# Shaping a minibinder against a cytochrome c domain protein

The binder covers a loop-rich surface of the target, a cytochrome c domain-containing protein from Pseudomonadota. Prolines and aromatic side chains line much of it, with acidic residues among them and a short strand near the C-terminus. The 78-residue minibinder meets this surface mainly through an N-terminal loop and its first, second and fourth helices.

Target sequence: MKHLVRRCQITGTAGLLALAAIFAMAEEADQALIERGRYLITISGCNDCHTPNYAFADGQVPEELWLTGDILGWYGAWGTTYAANLRLLANSLDEGQWVTMTRTLKTRPPMPWFNLNHMSEEDSRAMYHYIRSLGPAGESAPTYQPPGSEPASPYVAFPSMPSE

Starting binder: EFDYKRLSFENAPLFQFAQADFLLEGGSNKEFLEYFRKNPKEILERAREKKKDYDFSDAAAFYKFFVDSYYERFLKKR

Predicted starting complex, target first:
């Protein structure tokens, strides 16, 4: 009888302590993944186009504006492309969808999708969790405009192809 | 008339400086685009004055390098 009662109390106390330890370890792992994602975002140049003014402020843009996309058009033979709001995009995808997207994306200049395709799944997950940690903010970027007409909003033009 | 839509390599950084300031003050991109459309020269001139010590030839060189690198890789192929 005492043996069973001690086992129940120890099991209940040990269960609560084990849950607390598991929660603390999960929180540390989440934070480490987020920090890794921030590093990867920074060194991969995601902010250069997906954060307004980042490149021209030598990276001195408050994190509040990070990855909110841009309204400046990239005009060329492909039409006009815009840097997507990655905070809204990541919020619309689950982790698996994000990983698949980064590893299989094919899109238009100037987005270097081919570099994303080389990213490991682990690094893609880290990037996703960092972006999600920022939360949704800002507005969707303008949508792609095919060639054939001038964009309705401000843009920078790439050189035209020789001879058409 | 000033072409507020087609930005030079020098003006694009000024546009982005002004945009970022507008957003940080609580504005939106939609509001900024309308504000810019109505006042393009004034907005660019104010951004230039705020950044008068900034060497915009470096910014223009960045855009040119980026564009030329991408042209070499993706647009030059036939």
């Amino acid at each position: 009888m005492k043996h069973l009662v001690r086992r129940c109390q120890i099991t209940g106390t040990a269960g609560l302590l084990a849950l607390a330890a598991i929660f603390a370890m999960a929180e540390e792992a989440d934070q480490a993944l987020i920090e890794r994602g921030r590093y990867l975002i920074t060194i991969s140049g995601c902010n250069d186009c997906h954060t307004p003014n980042y490149a021209f402020a030598d990276g001195q843009v408050p994190e509040e504006l990070w990855l909110t996309g841009d309204i400046l058009g990239w005009y060329g033979a492909w039409g006009t492309t815009y840097a997507a709001n990655l905070r809204l995009l990541a919020n619309s995808l689950d982790e698996g969808q994000w990983v698949t997207m980064t590893r299989t994306l094919k899109t238009r200049p100037p987005m270097p999708w081919f570099n994303l395709n080389h990213m490991s799944e682990e690094d893609s997950r880290a990037m996703y969790h960092y972006i999600r940690s920022l939360g949704p903010a800002g507005e969707s970027a303008p949508t792609y405009q095919p060639p054939g007409s001038e964009p309705a909003s401000p843009y920078v033009a790439f050189p035209s192809m020789p001879s058409e | 008339e000033f072409d507020y839509k087609r930005l030079s390599f020098e003006n694009a950084p000024l546009f982005q400086f002004a945009q970022a300031d507008f957003l940080l003050e609580g504005g939106s991109n939609k509001e900024f685009l309308e504000y810019f459309r109505k006042n393009p020269k004034e907005i660019l001139e104010r951004a230039r004055e705020k950044k008068k010590d900034y060497d915009f030839s470096d910014a223009a060189a960045f855009y040119k390098f980026f564009v030329d690198s991408y042209y070499e890789r993706f647009l030059k192929k036939r």

All structures and changes in binding described here come from computation, not experiment. Each trial makes substitutions in the binder and is compared with the running best, initially the starting design.

## The binder's ends and supporting contacts

Q: Binder F74, in the fourth helix, rests against target F114. What does F74M do?

A: Predicted affinity is about level, so the starting design stays. Methionine finds no lasting partner, and elsewhere binder Y54 loses its hydrogen bond to the backbone of target F56. The aromatic contact at position 74 appears dispensable.

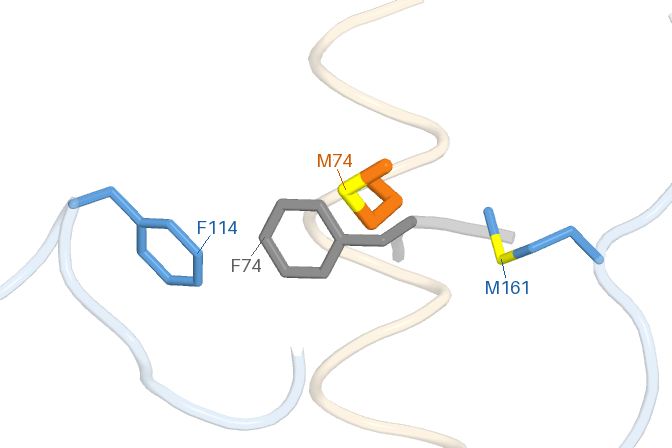
F74M is shown near target F114 and M161, with the old side chain gray, the new one orange and target residues blue. Here and below, any dashes link polar atoms that lie close in one sampled model; some don't hold up in repeat predictions, and the text doesn't count them.

Q: Binder loop residue R6 lies against target Y155, while Y54, in another loop, hydrogen-bonds to the backbone of target F56. How does R6K/Y54F fare?

A: It ranks far worse and is dropped. The binder has no reliable modelled placement. Lysine keeps the positive charge, whereas phenylalanine lacks tyrosine's hydroxyl, making Y54F the likelier cause. That is uncertain, since the same hydrogen bond disappears harmlessly with F74M.

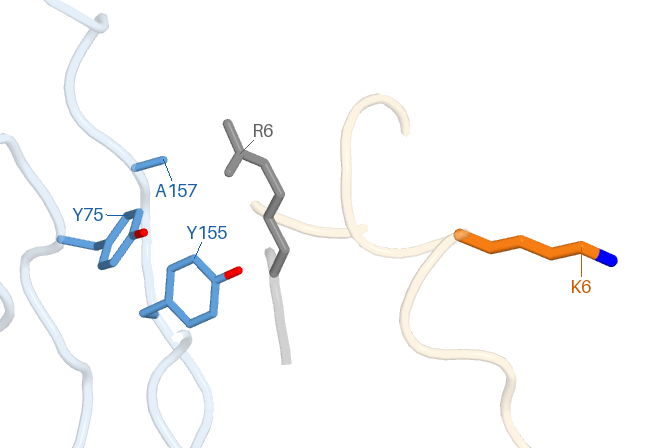
R6K is shown with target Y75, Y155 and A157, the variant overlaid on the earlier pose.

Q: In the second helix, binder L33 contacts target I71 and P154. What follows from L33G?

A: Predicted affinity decreases sharply, and the running best stands. No dependable complex emerges. Glycine removes a hydrophobic side chain and favors helices poorly, so it probably weakens both the contact and the structure behind it.

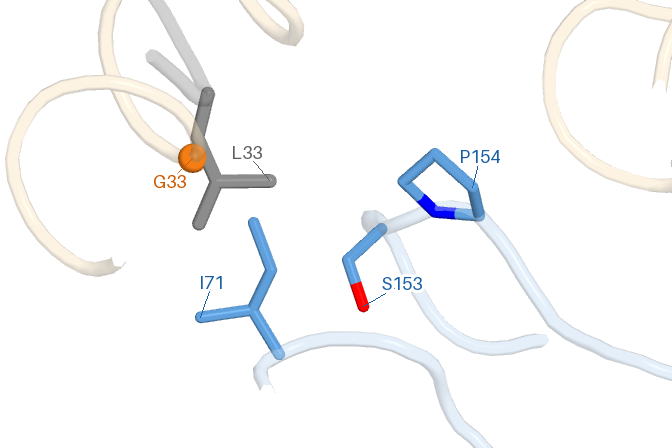
L33G is shown beside target I71, S153 and P154.

Q: Binder A59, in the fourth helix, touches target F56. Does A59Q make a difference?

A: It scores about even and is not kept. Glutamine still meets target F56 and adds a hydrogen bond to target D58, while binder R73 loses contact with target F114. A bond in a water-exposed spot may merely replace bonds to solvent.

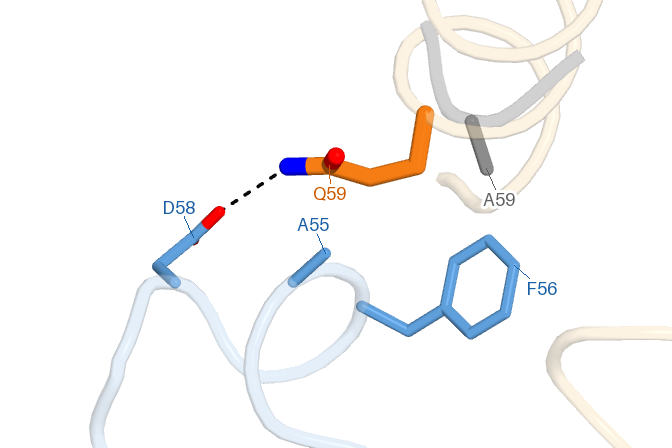
A59Q is shown with target A55, F56 and D58.

Q: Two binder loop residues sit at the margins, Y4 grazing target A152 and P154, and S28 grazing target E139. How does Y4P/S28T compare?

A: It ranks better and becomes the running best. Both new residues remain marginal, binder P4 near target P154 and binder T28 near target E139. Farther off, binder L75 gains contacts with target P109 and F158. Proline might stiffen its loop, but the local contacts do not explain the gain, and neither substitution can be credited alone.

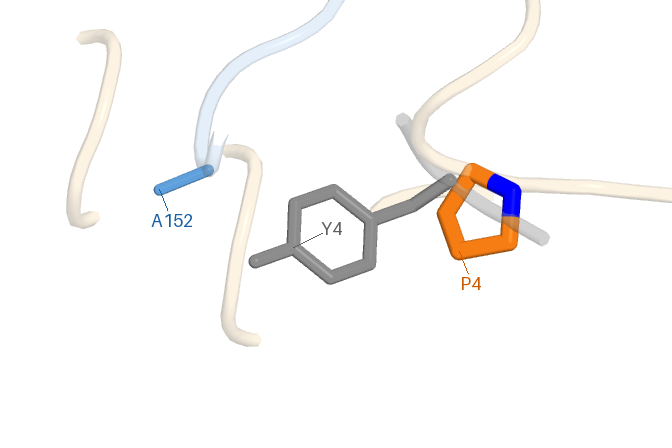
Y4P is shown next to target A152.

## The first helix and the N-terminal loop

Q: Binder Q16, in the first helix, nestles against target N53, F56 and L72 and hydrogen-bonds to target D70. What is the effect of Q16K?

A: It is expected to hurt badly and is discarded. The prediction gives no trustworthy binding arrangement. Although lysine complements aspartate in charge, this enclosed site probably suits a neutral amide, which can both donate and accept hydrogen bonds and is cheaper to remove from water.

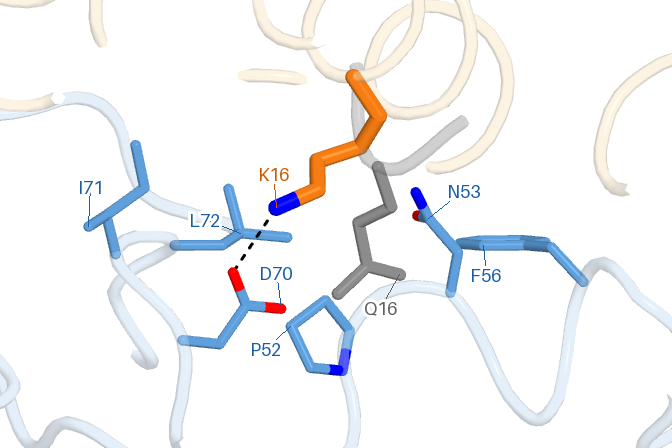
Q16K is shown among target P52, N53, F56, D70, I71 and L72.

Q: Binder L7 leans on target P154 and pairs its backbone with target Y155, while binder F74 begins the run against target F114. What comes of L7F/F74W?

A: The pair scores far below the running best and is set aside. Its position on the target is unresolved. Both side chains grow, and a ring at position 7 could disturb the backbone pairing, but the tryptophan may equally be responsible.

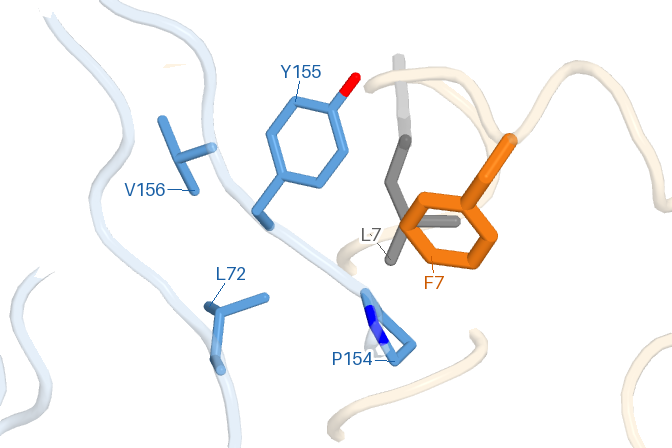
L7F is shown with target L72, P154, Y155 and V156.

Q: Binder L7 makes those same contacts, and binder L33 now touches target I71. How does L7K/L33I do?

A: Predicted affinity decreases steeply, leaving the running best in place. No convincing docked structure results. Lysine brings charge to a hydrophobic contact, and isoleucine branches close to the helix backbone. Either could matter, and both positions may favor leucine's particular shape.

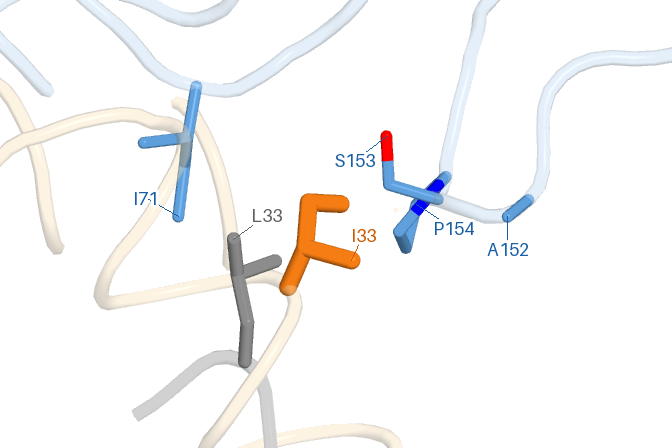
L33I is shown near target I71, A152, S153 and P154, the variant overlaid on the earlier pose.

Q: Binder Q19, in the first helix, contacts target P52 and I71 and hydrogen-bonds to target D70. What happens with Q19H?

A: Predicted affinity increases, and Q19H joins the running best. Histidine keeps both packing partners but loses the hydrogen bond. Elsewhere, binder F17 gains contact with target F56, and binder F66 with target P110. A flat ring may fit against proline and isoleucine well enough to outweigh the lost bond.

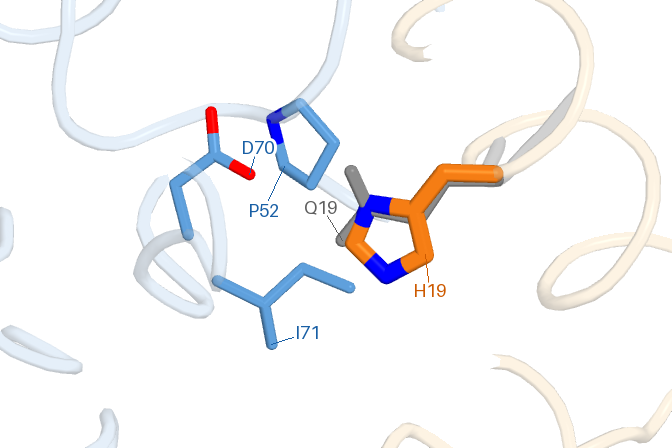
Q19H is shown with target P52, D70 and I71.

Q: Binder R6 touches target Y155, and first-helix F17 spans target N53, F56 and A57. Where does R6K/F17L rank?

A: It ranks about the same and is not adopted. Lysine retains the contact with target Y155, while leucine reaches only target N53, suggesting that the ring's extra reach adds little. Tolerance of R6K here also strengthens the suspicion that Y54F caused the earlier drop.

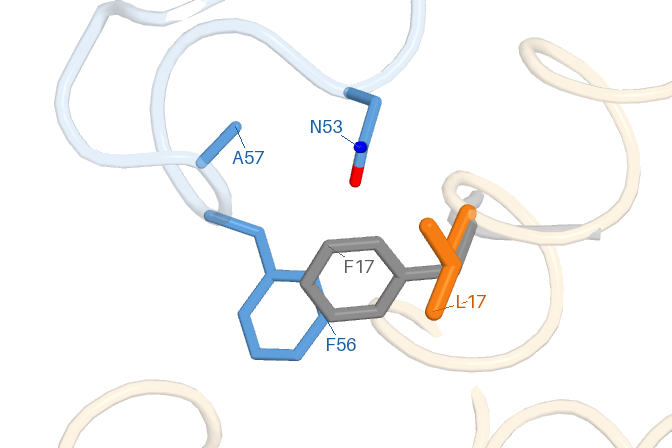
F17L is shown beside target N53, F56 and A57.

Q: Binder Q16 now hydrogen-bonds to target D70 and the backbone of target N53, and lies against target N53 and F56. Binder K30, in the second helix, only brushes target E139. What does Q16N/K30E change?

A: Predicted affinity hardly moves, so neither is carried forward. Asparagine preserves both hydrogen bonds but no longer reaches target F56, and binder E30 stays peripheral. Set beside Q16K, this suggests that the amide matters more than its length.

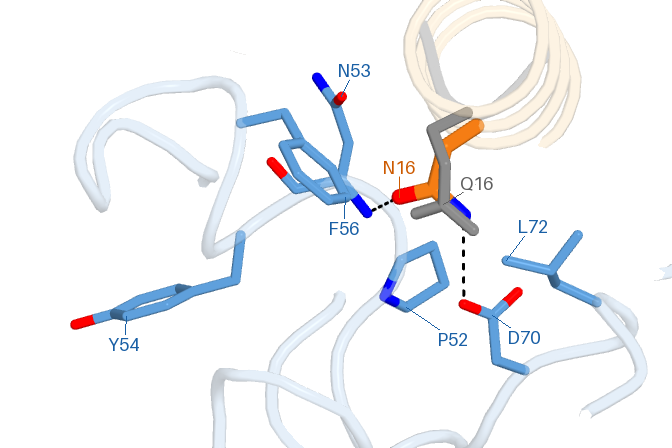
Q16N is shown among target P52, N53, Y54, F56, D70 and L72.

## Aromatic contacts and the rim

Q: In the fourth helix, binder F62 meets target F56, and binder Y71 meets target P159 and M161. What is the result of F62L/Y71F?

A: The pair is expected neither to help nor to hurt, and the running best is unchanged. Leucine just skims target A55, and phenylalanine keeps only target P159. The lost contacts probably contribute little.

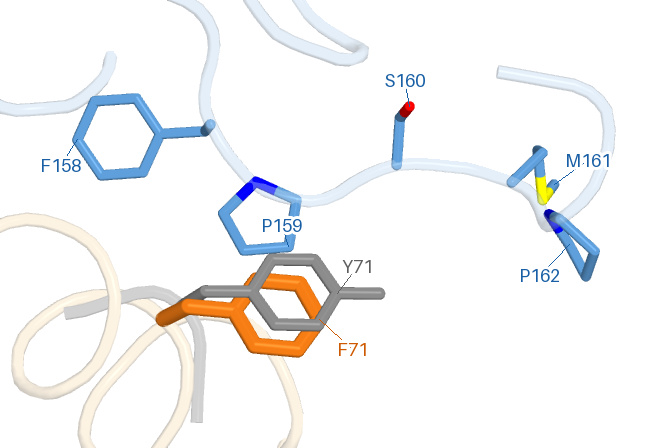
Y71F is shown with target F158, P159, S160, M161 and P162.

Q: Binder loop residue F9 rests on target V156, and first-helix F15 sits against target I71, L72 and P154. How does F9W/F15E turn out?

A: It ranks much worse and is left behind. The model cannot place the binder with confidence. Burying glutamate among three nonpolar residues is the likeliest cost, though crowding by the larger tryptophan cannot be excluded.

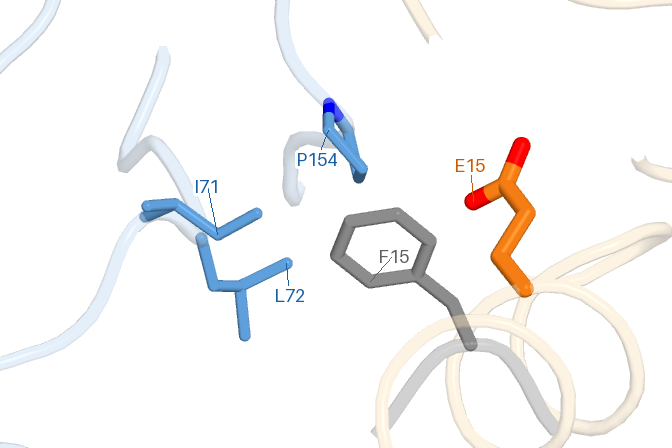
F15E is shown with target I71, L72 and P154.

Q: Also in the fourth helix, binder D68 scarcely reaches target P159, while binder Y70 covers target P109, P110 and F158. What does D68K/Y70S bring?

A: It scores above the running best and replaces it. Serine keeps both target prolines and touches target F114 in place of F158. Lysine lies near target E164, with only faint contact. A smaller side chain may let the helix settle differently, and a positive charge may suit the acidic target tail, but the two effects are not separated.

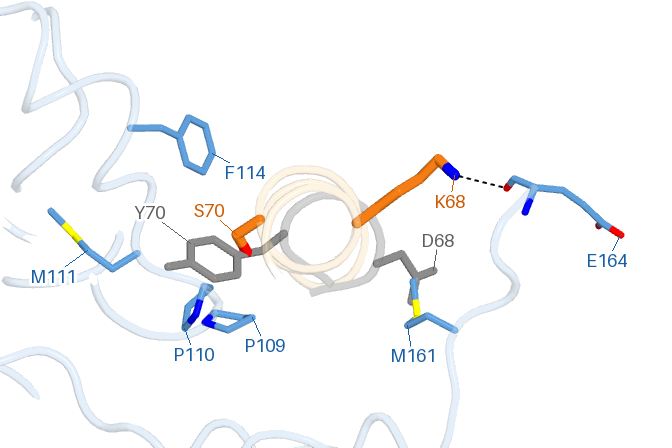
D68K/Y70S is shown with target P109, P110, M111, F114, M161 and E164, the old binder overlaid on the new pose.

Q: Binder L24, in the first helix, contacts target P62 and L65. Does L24K matter?

A: Predicted affinity is essentially unchanged, and leucine stays. Lysine keeps target L65 but loses P62, and neighboring binder L23 also loses target L65. At this rim, lysine's hydrocarbon stem can probably pack while its charge remains in water.

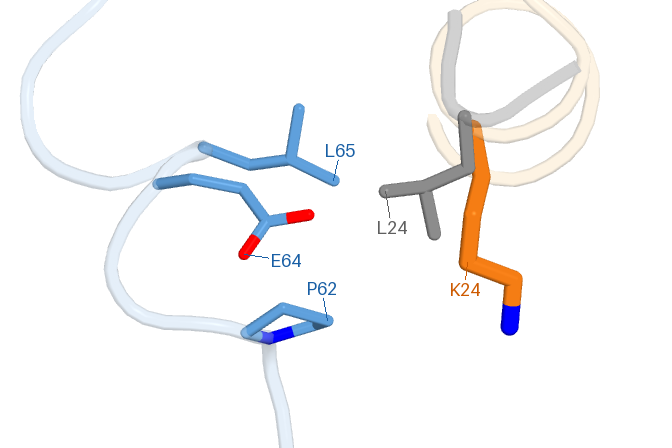
L24K is shown near target P62, E64 and L65.

Q: Binder Q16 now touches target F56 and L72 and still hydrogen-bonds to target D70. Second-helix F36 rests on target P154. How does Q16K/F36Y perform?

A: It scores far below the running best and is not retained. Lysine forms a salt bridge with target D70 and contacts target N53, F56 and L72, while tyrosine keeps target P154. Binder Y54 loses a hydrogen bond to target D58. Since Q16K alone also ranks far worse, lysine is the likely cause: the salt bridge may not repay burying its charge.

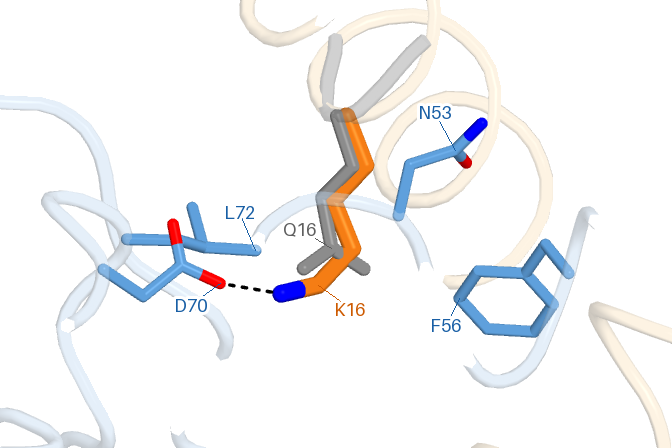
Q16K is shown with target N53, F56, D70 and L72.

## What the target wants

The overall best design carries Y4P/Q19H/S28T/D68K/Y70S. It ranks far better than the start, and its interface is predicted with confidence.

Final binder: EFDPKRLSFENAPLFQFAHADFLLEGGTNKEFLEYFRKNPKEILERAREKKKDYDFSDAAAFYKFFVKSSYERFLKKR

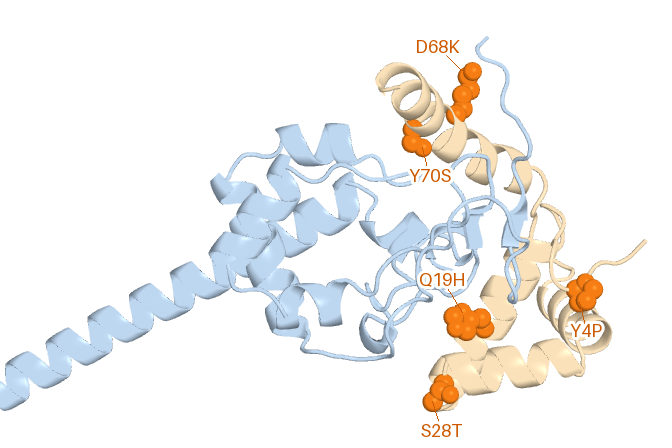
The whole final complex is shown with the target pale blue, the binder pale orange and side chains that differ from the start as orange spheres.

The predictions favor a hydrophobic core over target I71, L72 and P154, supplied by binder L7, F15, L33 and F36. Beside it, binder K5 and L7 pair their backbones with target Y155, and binder F9 covers target V156. Binder position 16 favors a neutral amide facing target D70, and position 19 favors histidine against target P52 and I71. Binder Y54 and Y63 flank target F56.

Along the fourth helix, the predictions favor serine at binder position 70, against target P109 and P110, together with lysine at 68. Binder P4 and T28 are likewise supported only as a pair. Binder positions 17, 24, 30, 59, 62 and 71 appear more forgiving.

The clearest things to avoid in the binder are lysine at 16 and glycine at 33. Charge at 7 or 15, extra bulk at 7, 9 or 74, isoleucine at 33 and loss of the Y54 hydroxyl are suspect on paired evidence only. Throughout, the predictions favor a good fit to the local surface over simply adding hydrogen bonds or salt bridges.